User: A phenylalanine sits in a loop between helices of my target, a response regulator transcription factor from Phocaeicola plebeius. How does this nanobody meet it?

Target: MLKSADINELTLAIQTILKGGQYLCKRFKTILNRMQTEEQIKEQLTLREMEVLQAIAKGFNTREIADLLHVSNNTIETHRKSLMSKLEARNAVDLVLKAINLGIIPLDSK

Starting nanobody: QVQLQESGGGLVQAGGSLRLSCAASGNISSIYVMGWYRQAPGKEREFVAAINRRGNILYADSVKGRFTISRDNAKNTVYLQMNSLKPEDTAVYYCASGSRHYWGQGTQVTVSS

The two are predicted to dock like this:
């Protein structure tokens, strides 16, 4: 998760590289890659896919989500497959963990 | 057959609170999700909150932090506590089962400025 302090670190890393020649810190590259990945994936998710993902993260199963969204079970399964593909997830647990790690959905707070 | 009866609607000032109730009766063994939906004049019905038998809860983004859904299994009743109400919360609120076969008649909530 990137905060204003992380943005200041990015600025300092750029300045350091300019002063030190070709030095590019590993932390700067890691932060930049993470920011690009999160934004790209968020832009690829449809509104419906985001709704399905949020329900999965809260422990709702396919039938429950289909009922909540007034669509067929097959429609929800299609959305789940699309989510699995877009987030490169192997199962529902992996899907939720990857979504949290990417910042697409928040960490669970009670 | 399942029957759903909403209650608790009314007129309230902005910033106020209301508690809606949805009592389920009849052959309720097949109900695994109960939820609240609302419909403002001229708009489509939208999801508000849902709770399943395991106690998992989902809220629409527009109500998170202000509304709380809960259930009383002994009374087969689901509650929606609505706090910090806004004029845009004005709507007819419907209780529905997860099977989509059963809807209540709705209860009016009006939030004045």

Model: That is target F60, numbering each chain sequentially. The binder's CDR2 covers it, CDR1 meets target R63 and E64, and framework and CDR3 residues reach target D67, L68 and H70. No binder here has been made or assayed, so all structures and outcomes are predictions.

User: What does M34I do?

Model: It is strongly favored by the calculation and becomes the current lead. Neither side chain at this CDR1 position keeps contact with the target, so the contacts offer no explanation. Position 34 usually faces a nanobody's core, where isoleucine might steady the loop.

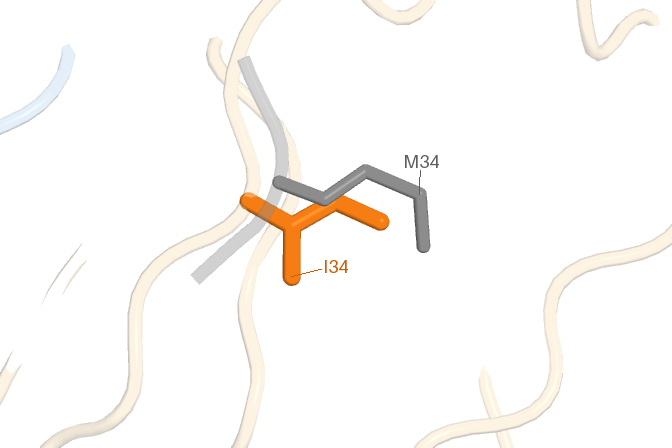
M34I, with no target residue near enough to draw; close-ups show old side chains in gray, new ones in orange and target residues in blue. The close-ups each come from a single predicted structure, whose polar contacts are dashed; only those that persist from model to model count as bonds in the text.

User: And I57D, in CDR2?

Model: It ranks worse than the current lead. Binder I57 only grazes target K58 and F60, whereas aspartate forms a salt bridge with that lysine. However, binder A50 leaves target F60 and L68, and binder Y37 loses its hydrogen bond to the target L68 backbone. These losses may outweigh the charge pair.

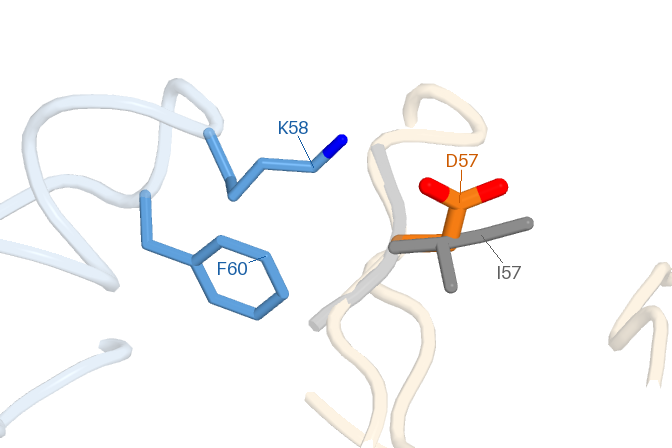
I57D beside target K58 and F60.

User: What about I57E+R100T?

Model: The ranking is essentially unchanged, so neither is kept. Glutamate brushes target K58, F60 and K110 without a salt bridge, while threonine in CDR3 gives up arginine's faint contact with target H70, V71 and S72.

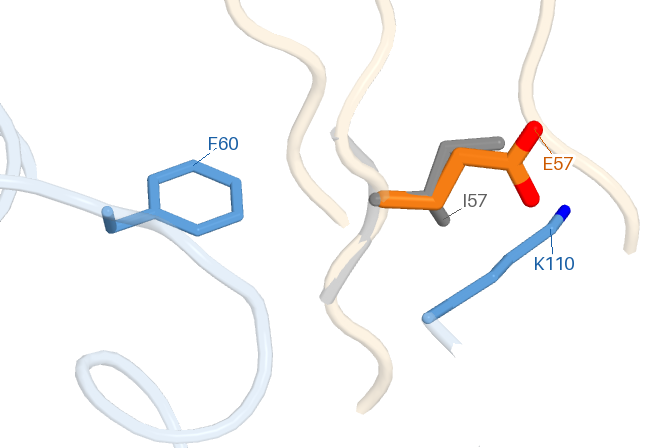
I57E with target F60 and K110.

User: How does Y32H fare in CDR1?

Model: The modelled interface improves, and this mutant becomes the current lead. Tyrosine lies against target R63, E64 and D67, hydrogen-bonding to the last; histidine retains only the packing on target R63. The smaller ring may fit more easily, but the contacts alone don't explain the gain.

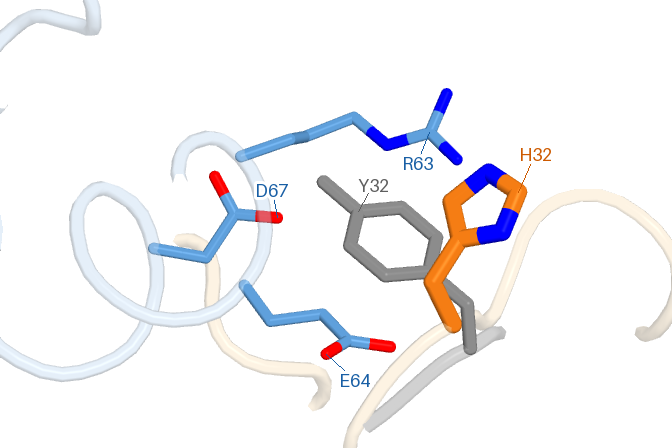
Y32H near target R63, E64 and D67.

User: What happens with R54G?

Model: It is expected to reduce affinity. This CDR2 arginine forms a salt bridge with target E64 and a hydrogen bond to the target G59 backbone. Glycine makes neither, and binder N56 shifts its hydrogen bond from the backbone of target K58 to that of G59.

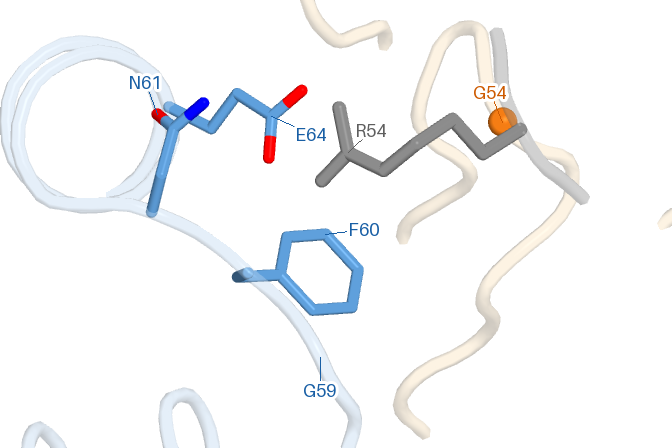
R54G with target G59, F60, N61 and E64.

User: And R54H?

Model: This too is disfavored by the calculation. Histidine makes no lasting target contact, and binder N56 shifts in the same way. Being shorter and mostly neutral, it probably cannot replace arginine's reach and charge. R54 stays.

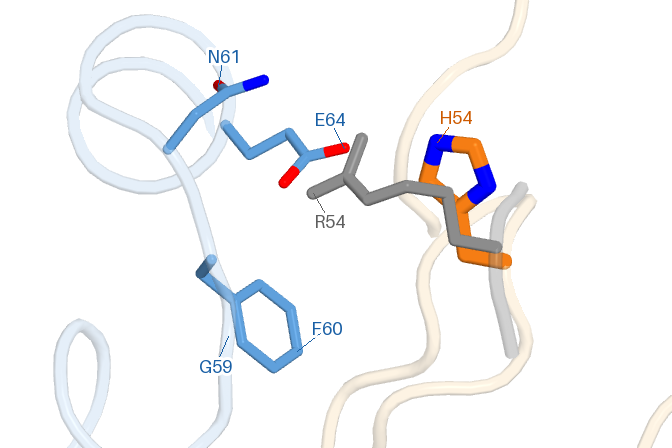
R54H with target G59, F60, N61 and E64.

User: What does H101G do in CDR3?

Model: The calculation is indifferent, and the current lead stands. Histidine has no stable target contact, and glycine just skims target H70. Binder V33 and the binder S99 backbone pick up contacts with target D67, to no evident benefit.

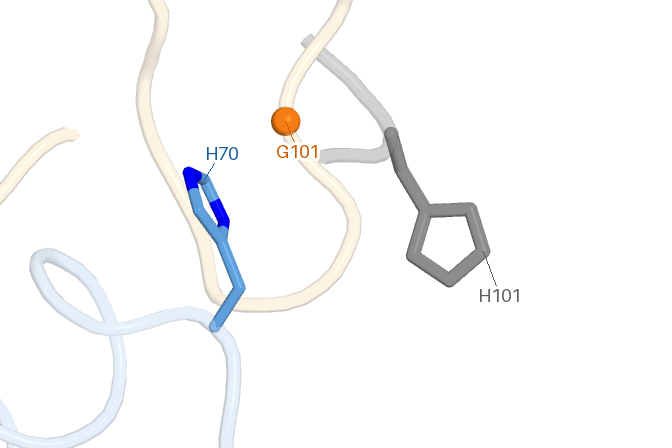
H101G near target H70.

User: How about V33W+I57E?

Model: The pair ranks far worse and is dropped. No reliable pose emerges, so new contacts cannot be read. Binder V33 nestles against target F60, E64 and L68, where tryptophan may be too bulky, though this mutant doesn't separate the two mutations.

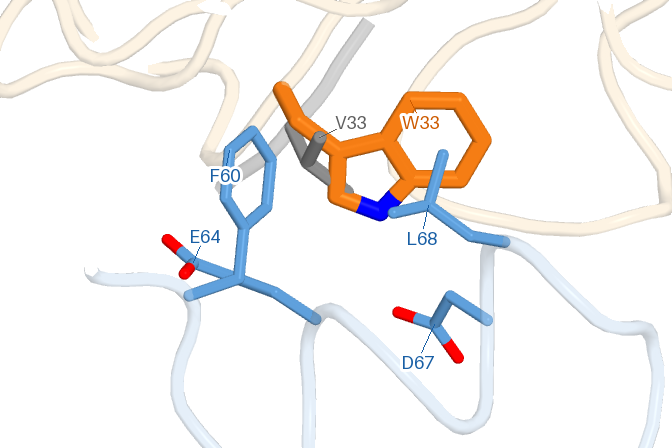
V33W with target F60, E64, D67 and L68.

User: And R100K?

Model: It ranks about level with the current lead and isn't adopted. Arginine only brushes target H70, and lysine holds no contact, so there seems to be little to lose.

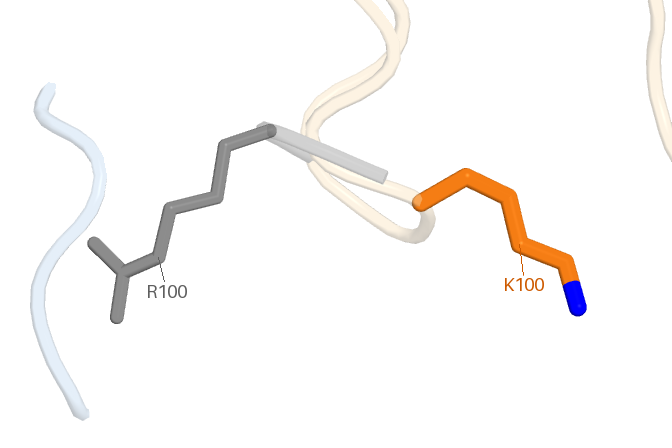
R100K, with the old binder laid onto the new pose and no target residue near enough to draw.

User: What about A50V in CDR2?

Model: The modelled interface deteriorates sharply, so alanine stays. Valine still touches target F60 and L68, but binder V33 and Y37 lose hold of target L68, and binder L58 leaves target A55. The extra methyl groups probably wedge the surfaces apart.

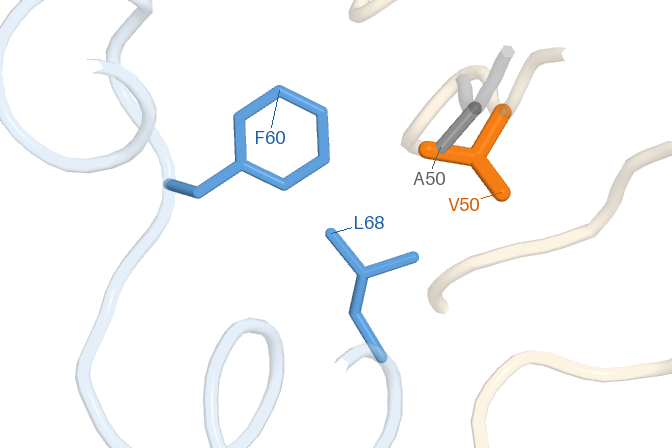
A50V with target F60 and L68.

User: What does N52F do?

Model: It is predicted to destabilize the complex greatly and is discarded. This CDR2 asparagine rests on target F60 and E64 and hydrogen-bonds to the glutamate. With phenylalanine, the pose is uncertain; its ring cannot make that bond and may crowd the site.

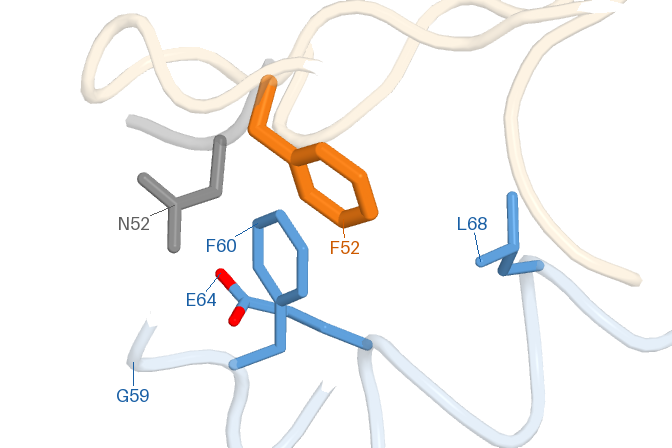
N52F with target G59, F60, E64 and L68.

User: And L58I+R100T?

Model: The calculation strongly disfavors them, and neither is kept. In CDR2, isoleucine trades leucine's contact with target Q54 for K58, retaining A55 and F60, while binder V33 loses target F60, E64 and L68. Threonine makes no steady contact. Earlier mutants at position 100 were neutral, so isoleucine's branching near the backbone is the likelier cause, though it isn't isolated.

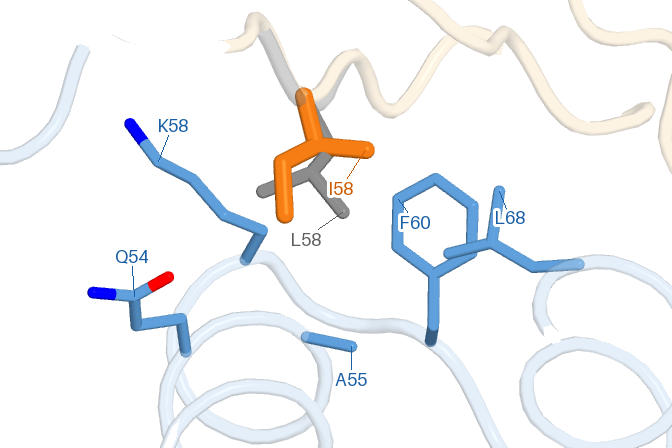
L58I with target Q54, A55, K58, F60 and L68.

User: How does V33I fare?

Model: It ranks worse, leaving the current lead in place. Isoleucine keeps valine's contacts with target F60 and E64 but loses L68, which binder F47 now touches. As with tryptophan, the added bulk may not fit.

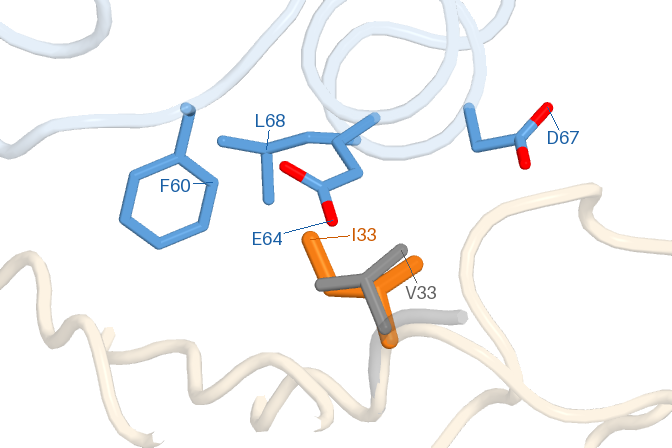
V33I with target F60, E64, D67 and L68.

User: What about H32Y+I57T?

Model: A large drop in affinity is expected, so both are rejected. Tyrosine adds a hydrogen bond to histidine's packing on target R63, and threonine grazes target K58 and F60 as isoleucine does, but binder V33 loses target L68. Undoing Y32H plausibly costs something; threonine's share is unknown.

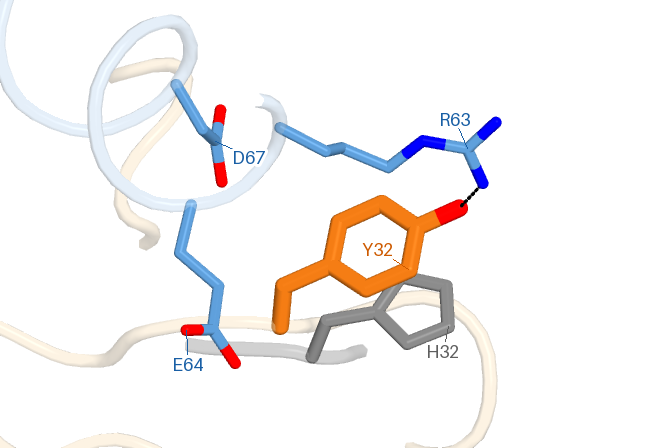
H32Y with target R63, E64 and D67.

User: And I57G?

Model: The modelled interface deteriorates, so I57 remains. Glycine has the same faint contacts with target K58 and F60, yet binder V33 and Y37 lose target L68, and binder A50 loses target F60. Position 57 may help shape CDR2, a role that glutamate's neutral showing suggests is not unique to isoleucine.

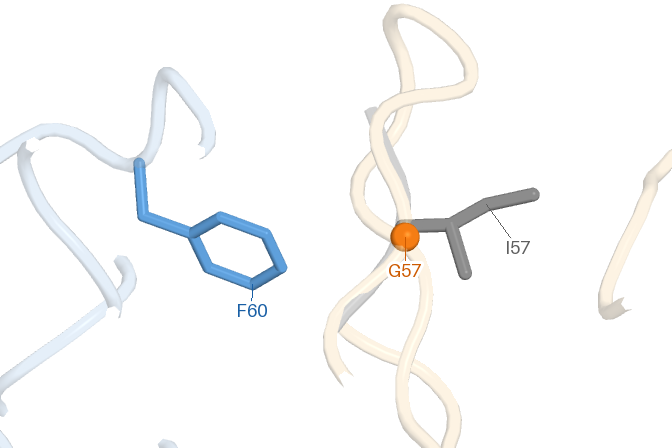
I57G near target F60.

User: What does V33A+H101G do?

Model: It is predicted to stabilize the complex and becomes the current lead. Alanine keeps valine's contacts with target F60, E64 and L68, and the backbones of binder H32, A33 and G98 gain hydrogen bonds to target D67. G101 merely skims target H70. Since H101G alone was neutral, alanine probably lets the main chain approach more closely, though it may need the glycine too.

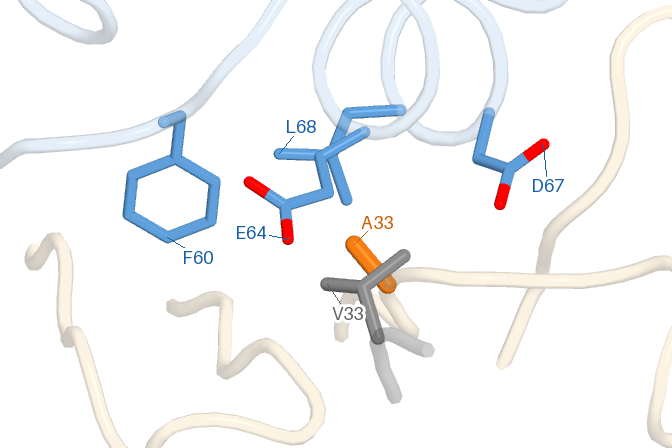
V33A with target F60, E64, D67 and L68.

User: And R100P?

Model: The ranking hardly moves, so proline isn't kept. Arginine has no stable contact here, and proline grazes target H70. Binder S99 gains packing on target H70 and a hydrogen bond to the target V71 backbone, without a predicted payoff.

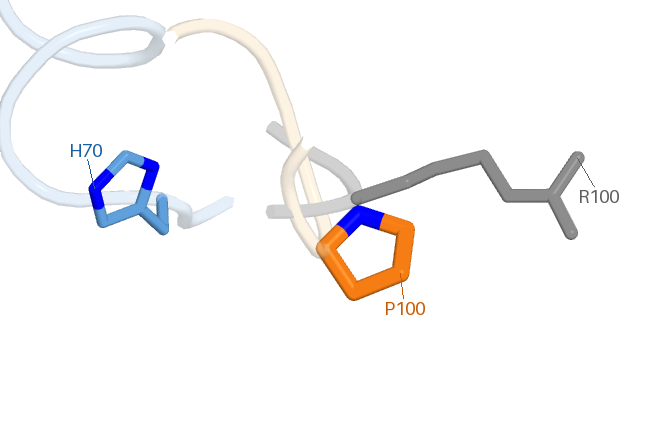
R100P near target H70.

User: Which design is best overall?

Model: The one carrying Y32H+V33A+M34I+H101G, which ranks far better than the start and has a confidently predicted interface.

Final nanobody: QVQLQESGGGLVQAGGSLRLSCAASGNISSIHAIGWYRQAPGKEREFVAAINRRGNILYADSVKGRFTISRDNAKNTVYLQMNSLKPEDTAVYYCASGSRGYWGQGTQVTVSS

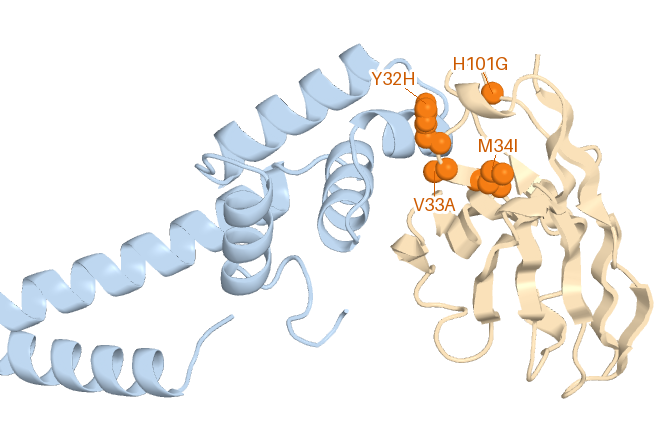
The final complex, with the target pale blue, the binder pale orange and side chains that differ from the start as orange spheres.

User: So what does this target want from a binder?

Model: The predictions favor a close fit over target F60 and L68, with alanines at binder positions 33 and 50, leucine at 58, and Y37 bonding to the target L68 backbone. For target E64, they favor a compact hydrogen-bonding partner, binder N52, and a long positive one, binder R54. Target D67 takes hydrogen bonds from the CDR1 and CDR3 backbones, while binder N56 bonds to the target K58 backbone and binder W103 rests on target H70.

Histidine is preferred to tyrosine at binder position 32, beside target R63, and isoleucine to methionine at 34, while position 100 appears tolerant. The calculations argue against added bulk at binder positions 33, 50 and 52, against losing R54, and against aspartate or glycine at 57. A new salt bridge or hydrogen bond brings no predicted gain in the mutants where the central packing loosens.